# Editing a minibinder against an ArsR/SmtB family transcription factor

The target was a metalloregulator ArsR/SmtB family transcription factor from Alteromonadaceae.

Target sequence: MKMQTEHFFRCLADPVRLNLVLLLMHNSNKGELCSCELAEVLNEKLSTVSRHLVLLRNKGIVKENRHELWLYYQMSDELPSWAQDILNSCYQGNQHRLLALPALFQGKGEQRLCS

Starting binder sequence: NKKKKKKKAKRKKKKAFKIIKKAIKQLKEKKKKGGDKEKLDAKIDKLRYFTGAIKMAKNEKELKEVLQDLLQYNKKNKVFSEDLLKKMIKVVKQ

Modelled complex:
Amino acid sequence: MKMQTEHFFRCLADPVRLNLVLLLMHNSNKGELCSCELAEVLNEKLSTVSRHLVLLRNKGIVKENRHELWLYYQMSDELPSWAQDILNSCYQGNQHRLLALPALFQGKGEQRLCS
Amino acid sequence: NKKKKKKKAKRKKKKAFKIIKKAIKQLKEKKKKGGDKEKLDAKIDKLRYFTGAIKMAKNEKELKEVLQDLLQYNKKNKVFSEDLLKKMIKVVKQ
């Protein structure tokens, strides 16, 4: 995949888009999240989150999956290694942004919000 | 009175989800029968967006606004069959 470095940084230079990426990285071991779950955790309008998720998908940073009534997102598995390394470092250095979010998965790990 | 309003909105959401699920199924069948894959996928994805918007509506006023936006989208893009459109209009008017 040919990802232009400037487009990668420009795409992540938005606080909502960065938080979406960090949240998806945090949740990576639990699978994918729907746009509704992402909007709820970030306390953002669904229209705002959806627009940012389309931008992230178009740049190859996140992957979109479809299931029945819902759109789901996860980190792209086609990111070049340099981008993955940058995001990993960013994630480690920005854990405080995740601690301020409501517990998306506190409790039992029951049915998905979007089911 | 507050409890009654929340229960009514929850019932409306449930009805709306059933209608949207059927619409997606019908659009997927059109895709199988050789319909325009790109156009039909876009319609299905937009219905999924509206599912999220319906889920996140906090009260009956917000839900009505979302459902009205969905009906307006259908006018231009035709995501509902005639039968499903009639059912959705009923949900909005309840």
């Amino acid at each position: 995949m040919k990802m232009q470095t400037e487009h990668f940084f420009r795409c992540l230079a938005d606080p909502v888009r960065l938080n979406l990426v960090l949240l998806l990285m945090h949740n990576s071991n639990k699978g994918e999240l729907c746009s509704c779950e992402l909007a709820e955790v970030l306390n953002e309008k669904l229209s705002t989150v959806s627009r940012h998720l389309v931008l992230l998908r178009n740049k190859g940073i996140v992957k979109e999956n479809r299931h029945e009534l819902w759109l789901y997102y996860q980190m792209s598995d086609e990111l070049p290694s340099w981008a993955q390394d940058i995001l990993n470092s960013c994630y480690q250095g920005n854990q405080h942004r995740l601690l301020a979010l409501p517990a998306l998965f506190q409790g039992k790990g029951e049915q998905r919000l979007c089911s | 009175n507050k409890k009654k309003k929340k229960k009514k909105a929850k019932r409306k959401k449930k009805k709306a989800f059933k209608i949207i699920k059927k619409a997606i199924k019908q659009l997927k069948e059109k895709k199988k029968k050789g319909g325009d894959k790109e156009k039909l996928d876009a319609k299905i994805d937009k219905l999924r967006y509206f599912t999220g918007a319906i889920k996140m509506a906090k009260n009956e006023k917000e839900l009505k606004e979302v459902l009205q936006d969905l009906l307006q989208y259908n006018k231009k893009n035709k995501v509902f069959s005639e039968d499903l459109l009639k059912k959705m209009i009923k949900v909005v008017k309840q």

All structures and binding effects were computed with a model, not measured.

## Step 1

The binder's Phe17 was changed to Tyr, Arg48 to Gln and Tyr49 to Leu. On the target, Phe17 had grazed Leu69 and Tyr49 had covered Leu46, Ser47 and Ser50. Arg48 had lain against Arg66, Leu69, Trp70 and Leu71, hydrogen-bonding to the Glu68 backbone.

These edits greatly decreased predicted affinity relative to the starting design, which remained the incumbent. The model could not place the variant reliably. Shortening two well-connected side chains on binder helix 2 may have removed too much contact.

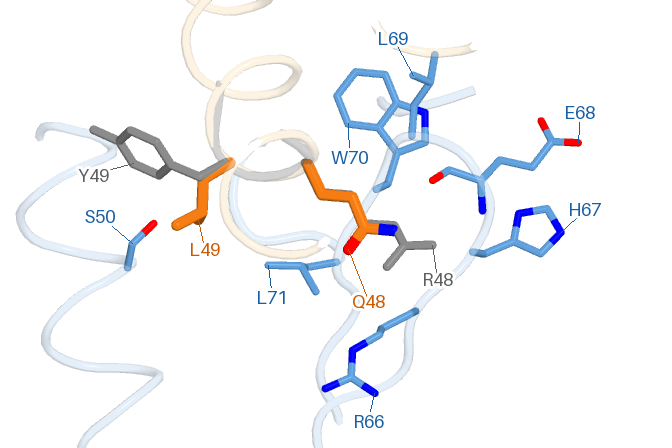
Tyr49 to Leu and Arg48 to Gln, overlaid on the earlier pose near target Ser50, Arg66 and Trp70, with old side chains gray, new ones orange and target residues blue. Dashes in these pictures mark polar contacts in a single prediction; some don't hold up in repeat predictions, and the text doesn't count them.

## Step 2

Ile24 became Ala, and Gly52 and Lys55 both became Ile. Ile24 had touched target Leu69, Gly52 had skimmed Cys36, Leu46 and Trp70, and Lys55 had met Trp70 and Leu113.

The predicted effect was strongly unfavorable, and the binding geometry became uncertain. Branched isoleucine may not have fitted where glycine had let the helix approach closely.

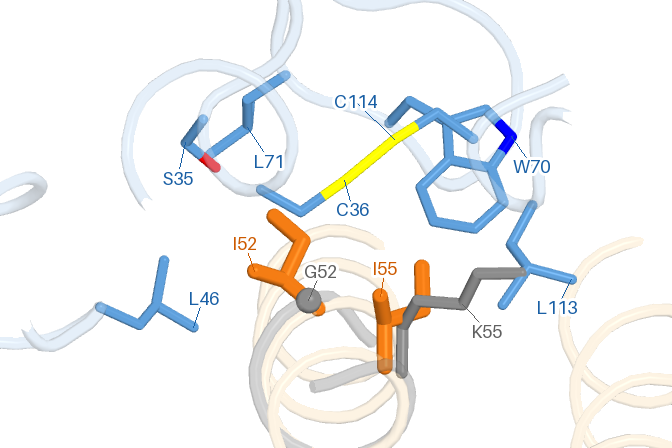
Lys55 to Ile and Gly52 to Ile near target Cys36, Leu46 and Trp70.

## Step 3

Arg48, central to the interface, became Thr. Met56, nestled against target Cys36, Ala39, Glu40 and Leu46, became Asp.

The pair was a large predicted loss, with no dependable docking. Threonine lacks arginine's reach, and aspartate would bring negative charge near target Glu40.

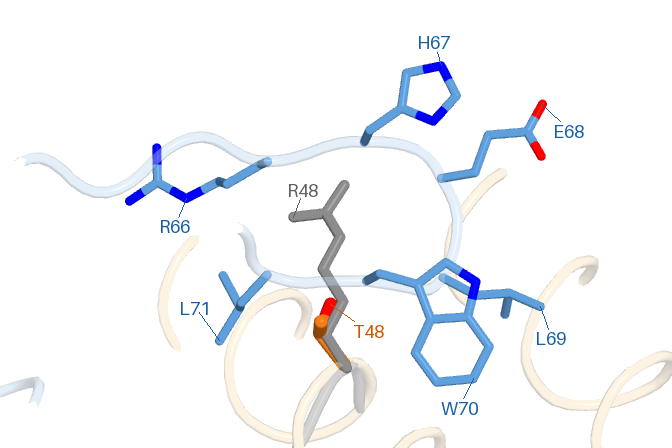
Arg48 to Thr, overlaid on the earlier pose near target Arg66, Glu68 and Trp70.

## Step 4

Lys21 became Tyr, Thr51 became Ile and Lys55 became Arg. Lys21 had formed a salt bridge with target Glu68 and touched Leu69; Thr51 and Lys55 had both met Trp70.

Computed affinity was far below the incumbent's, and the contacts could not be established. Tyrosine cannot form the salt bridge, and added bulk may have crowded target Trp70.

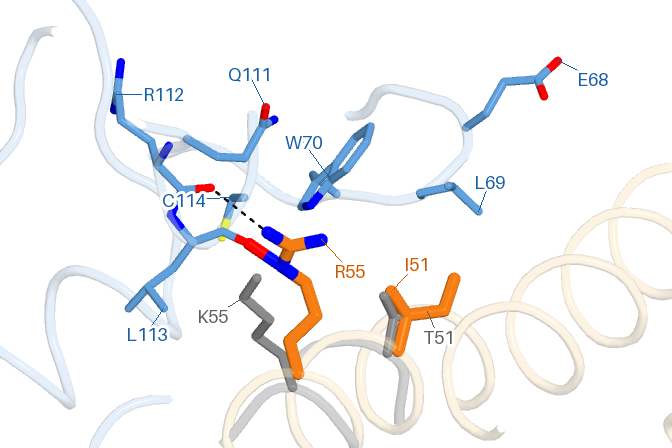
Lys55 to Arg and Thr51 to Ile near target Leu69, Trp70 and Leu113.

## Step 5

Tyr49, lying over target Leu46, Ser47 and Ser50, became Val. Lys55, beside target Trp70, became Ile.

The binder was predicted to bind much less tightly, in no settled orientation. Valine probably covered less surface than the aromatic ring, although Ile55 could also have been responsible.

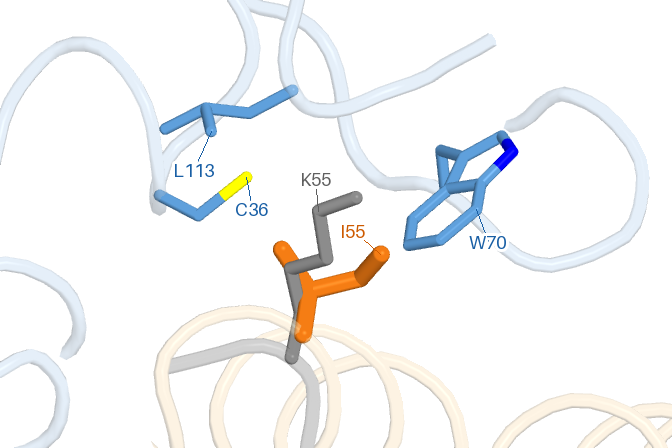
Lys55 to Ile near target Cys36, Trp70 and Leu113.

## Step 6

Gly52 became Phe and Met56 became Arg. Both had faced target Cys36 and Leu46.

The changes sharply reduced predicted affinity and left the complex ill defined. This largely nonpolar patch may have lacked room for a ring or been a poor home for a charge.

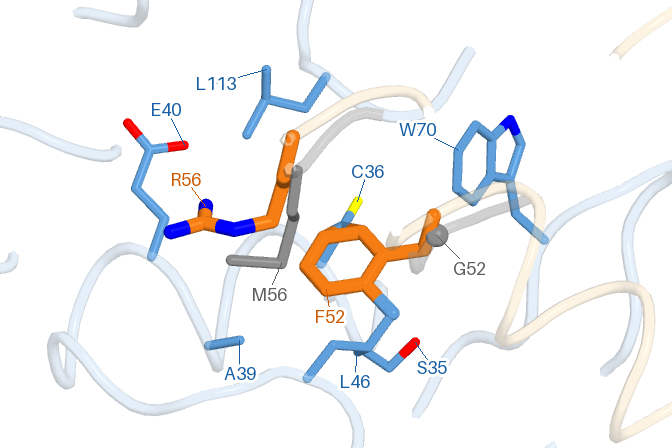
Met56 to Arg and Gly52 to Phe near target Cys36, Glu40 and Leu46.

## Step 7

Ile20 became Phe, Lys21 became Arg and Lys55 became Glu. The first two had touched target Leu69, and the third Trp70 and Leu113.

The modelled effect on binding was very unfavorable, with no trustworthy arrangement. Arginine preserved the charge at 21, so the bulkier Phe20 or the charge reversal at 55 seemed likelier causes.

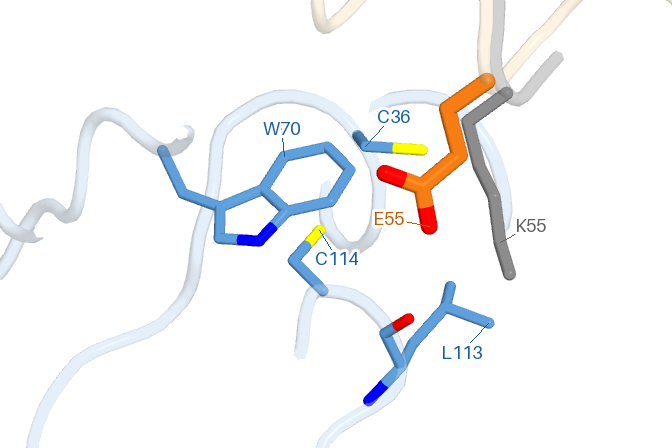
Lys55 to Glu, overlaid on the earlier pose near target Trp70 and Leu113.

## Step 8

Ile24 became Val, Arg48 became Lys and Tyr49 became Met. These had touched, respectively, target Leu69, the stretch from Arg66 to Leu71, and the Leu46 patch.

The combination was a major predicted loss, and its placement was unreliable. Although the edits were fairly conservative, the flat guanidinium and aromatic groups may have supplied a fit that flexible lysine and methionine could not.

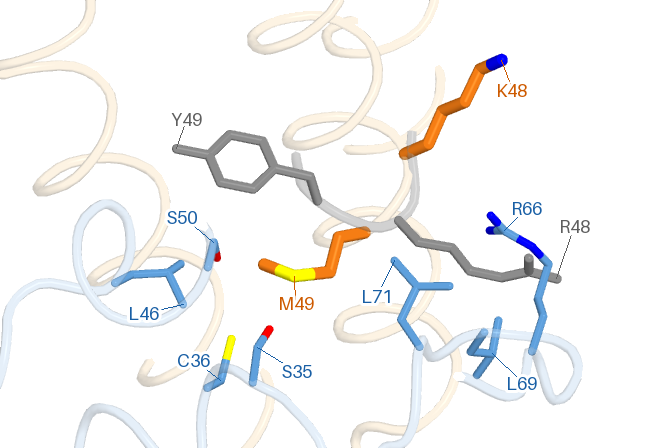
Arg48 to Lys and Tyr49 to Met near target Leu46, Ser50 and Arg66.

## Step 9

Thr51 became Trp, Ala53 became Tyr and Met56 became Gly. Thr51 had met target Leu69 and Trp70, Ala53 had brushed Leu46, and Met56 had covered the Cys36 patch.

Predicted affinity fell far below the incumbent's, without a credible docking. The rings may have obstructed the approach, while glycine removed methionine's contact surface and could have destabilized the helix.

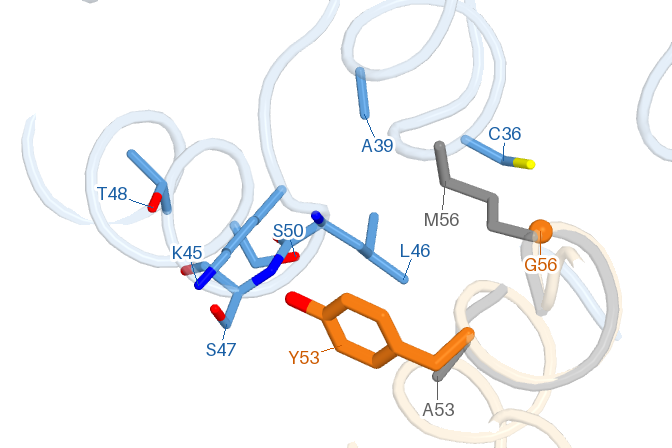
Met56 to Gly and Ala53 to Tyr, overlaid on the earlier pose near target Cys36, Ala39 and Leu46.

## Step 10

Lys21 became Glu, Asp45 became Asn and Ala53, at the edge of target Leu46, became Gln. Lys21 had paired with target Glu68, and Asp45 with target Arg66, despite nearby Glu64.

The variant was expected to bind far more weakly, and its position was unresolved. Removing the charges behind both salt bridges offered a plausible explanation.

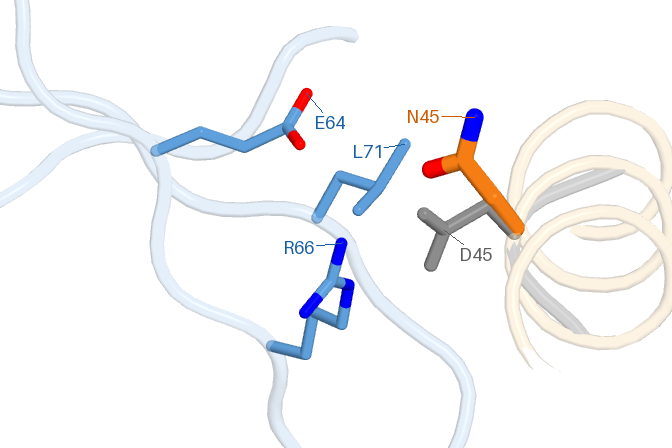
Asp45 to Asn, overlaid on the earlier pose near target Glu64, Arg66 and Leu71.

## Step 11

Lys21, the partner of target Glu68, became Arg. Gly52, loosely adjoining target Cys36, Leu46 and Trp70, became Ser.

These edits increased predicted affinity, and the variant became the incumbent. Arg21 kept the salt bridge and the Leu69 contact. Ser52 rested against target Leu46 and hydrogen-bonded to Ser35, suggesting that a small side chain filled space left by glycine. Neither edit was tested alone.

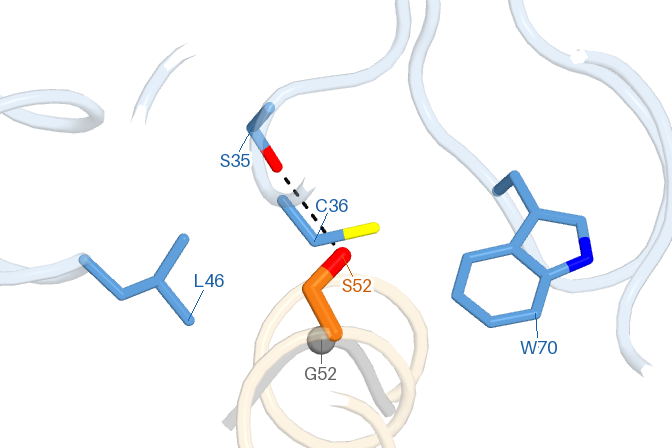
Gly52 to Ser near target Ser35, Cys36 and Leu46.

## Step 12

Arg21, against target Glu68 and Leu69, reverted to Lys. Ser52, bonded to target Ser35, became Ala, and Lys78, in a loop without steady target contact, became Pro.

The predicted effect was about neutral, so the incumbent stayed. Lys21 kept only the salt bridge, Ala52 kept only the Leu46 contact, and Met56 lost touch with target Glu40. Small size at 52 may therefore have mattered more than the hydrogen bond.

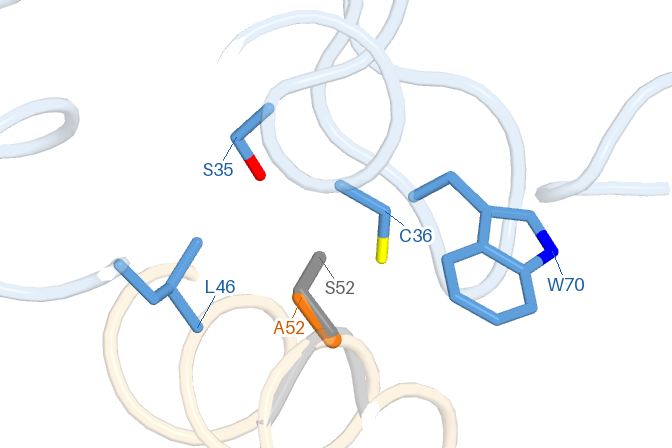
Ser52 to Ala near target Ser35, Cys36 and Leu46.

## Step 13

Thr51 became Ser and Lys55 became Ala. In the incumbent, both had touched target Trp70, and Thr51 also Leu69.

The pair was a predicted gain and was carried forward. Ser51 kept those contacts, Ala55 met target Trp70 and Leu113, and Ser52 now reached Cys36. Smaller side chains probably let helix 2 settle closer, consistent with the earlier losses involving larger residues at these positions.

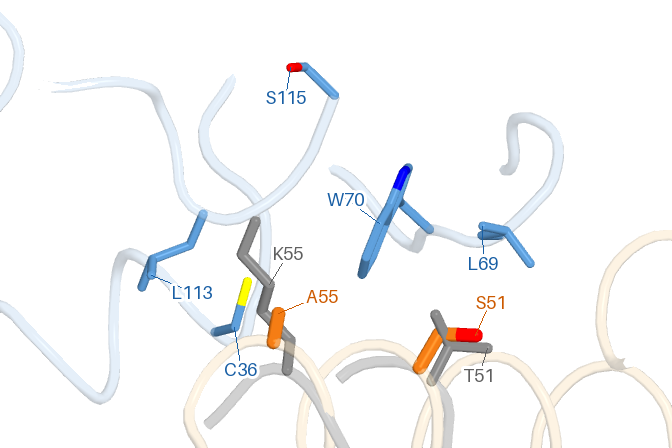
Lys55 to Ala and Thr51 to Ser near target Leu69, Trp70 and Leu113.

## Step 14

On helix 1, Lys18 became Ser and Glu29 became Lys; on helix 4, Lys87 became Gln. None had steadily touched the target.

Computed affinity was about the same, and the incumbent stood. The replacements made no lasting contacts either, so their charges probably mattered little.

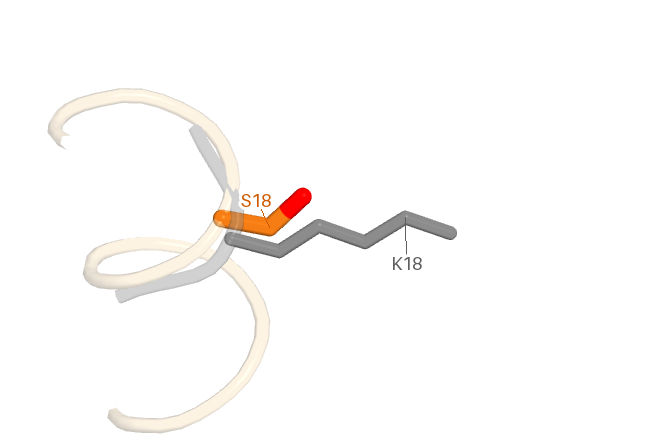
Lys18 to Ser, with no target residue close enough to draw.

## Step 15

Lys5 on helix 1 became Ala, and Asn74 on helix 3 became His. Both had lain outside the interface.

The binder was predicted to bind about as tightly, and the edits were dropped. Neither new side chain engaged the target.

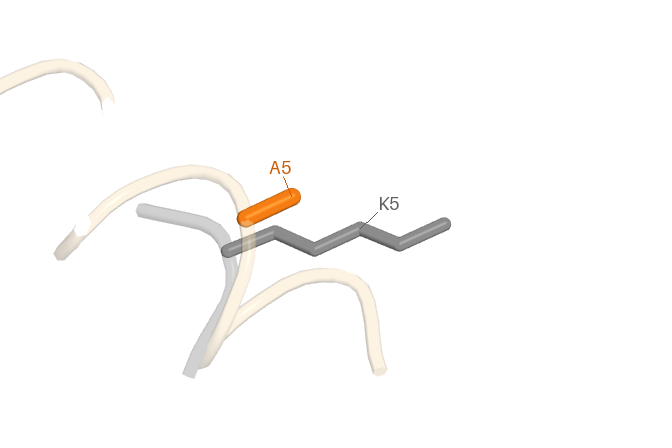
Lys5 to Ala, with no target residue in range.

## Step 16

Lys14 on helix 1 became Gln, and the loop's Lys78 became Gly. Neither had held a target contact.

The changes left predicted affinity essentially unaltered and were not kept. Both positions stayed clear of the target, which likely explained their tolerance.

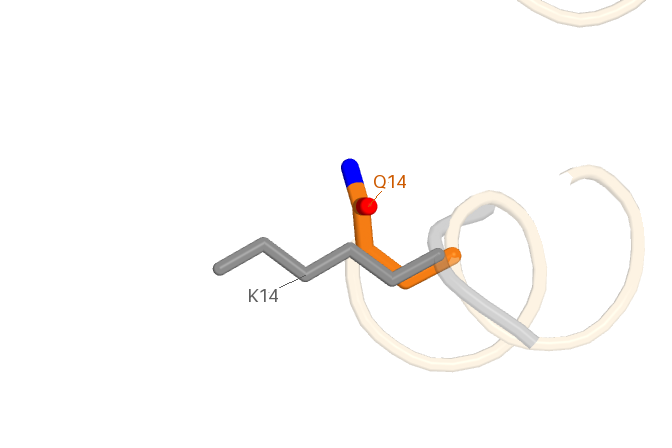
Lys14 to Gln, with no target residue nearby.

## Step 17

The binder's Lys2 became Leu, while its Ile44 and Val66, on helices 2 and 3, became Ala. None had made steady target contact.

The predicted effect was favorable, giving a new incumbent. The new residues also stayed off the target, and Ala55 lost contact with target Leu113, so the contacts did not explain the gain. A subtle adjustment of the binder's own fold was one possibility.

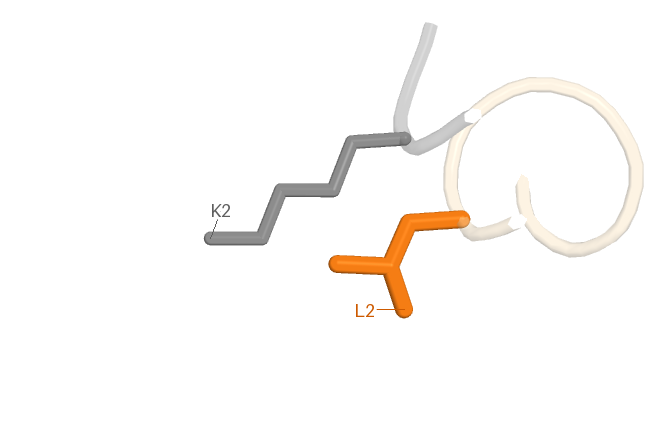
Lys2 to Leu, with no target residue close enough to show.

## Step 18

On helix 1, Lys18 became Ser and Lys28 became Glu. Neither had consistently touched the target.

The pair was predicted to be roughly binding-neutral and was not adopted. Both remained outside the interface. A hydrogen bond from the incumbent's Ser51 to the target's Leu69 backbone disappeared without evident cost.

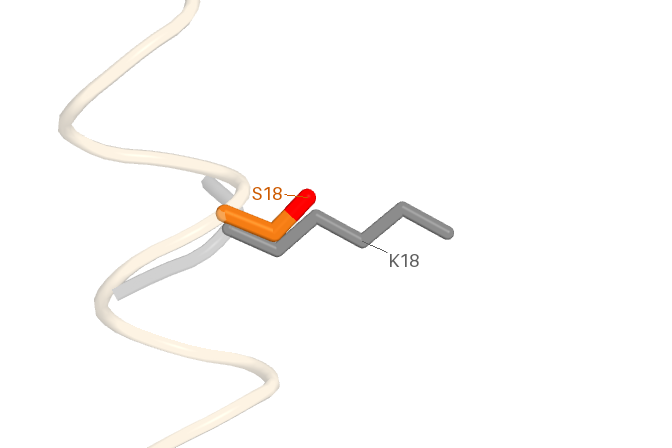
Lys18 to Ser, with no target residue within reach.

## The final design and the target's preferences

The best design came from step 17 and carried Lys2 to Leu, Lys21 to Arg, Ile44 to Ala, Thr51 to Ser, Gly52 to Ser, Lys55 to Ala and Val66 to Ala. Its interface was confidently modelled, and its predicted binding far surpassed that of the start.

Final binder sequence: NLKKKKKKAKRKKKKAFKIIRKAIKQLKEKKKKGGDKEKLDAKADKLRYFSSAIAMAKNEKELKEALQDLLQYNKKNKVFSEDLLKKMIKVVKQ

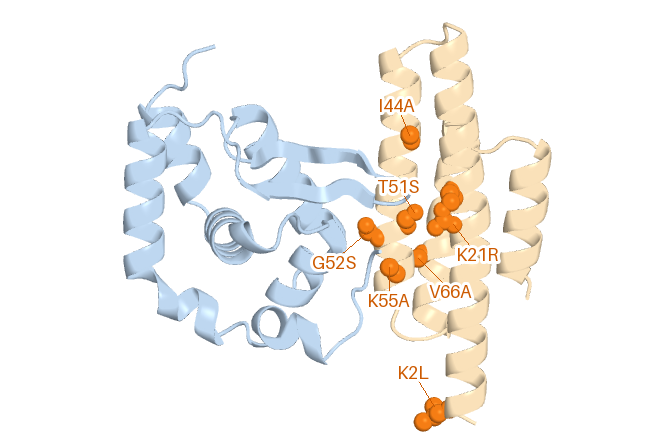
The final complex, with the target pale blue, the binder pale orange and the changed side chains as orange spheres.

Because edits came in groups, individual preferences remained inferences. On binder helix 1, the predictions favored nonpolar Phe17, Ile20 and Ile24 around target Leu69, and a positive residue at 21 opposite target Glu68. On helix 2, they favored Asp45 paired with target Arg66, Arg48 along the stretch from Arg66 to Leu71, aromatic Tyr49 over Leu46, Ser47 and Ser50, and Met56 against Cys36, Ala39, Glu40 and Leu46.

Among these larger side chains, the predictions favored small ones, serine or alanine, at binder positions 51, 52 and 55, facing target Leu69, Leu46 and Trp70. They disfavored variants that added bulk there or at 53, removed the salt bridges, or replaced the binder's Arg48, Tyr49 or Met56.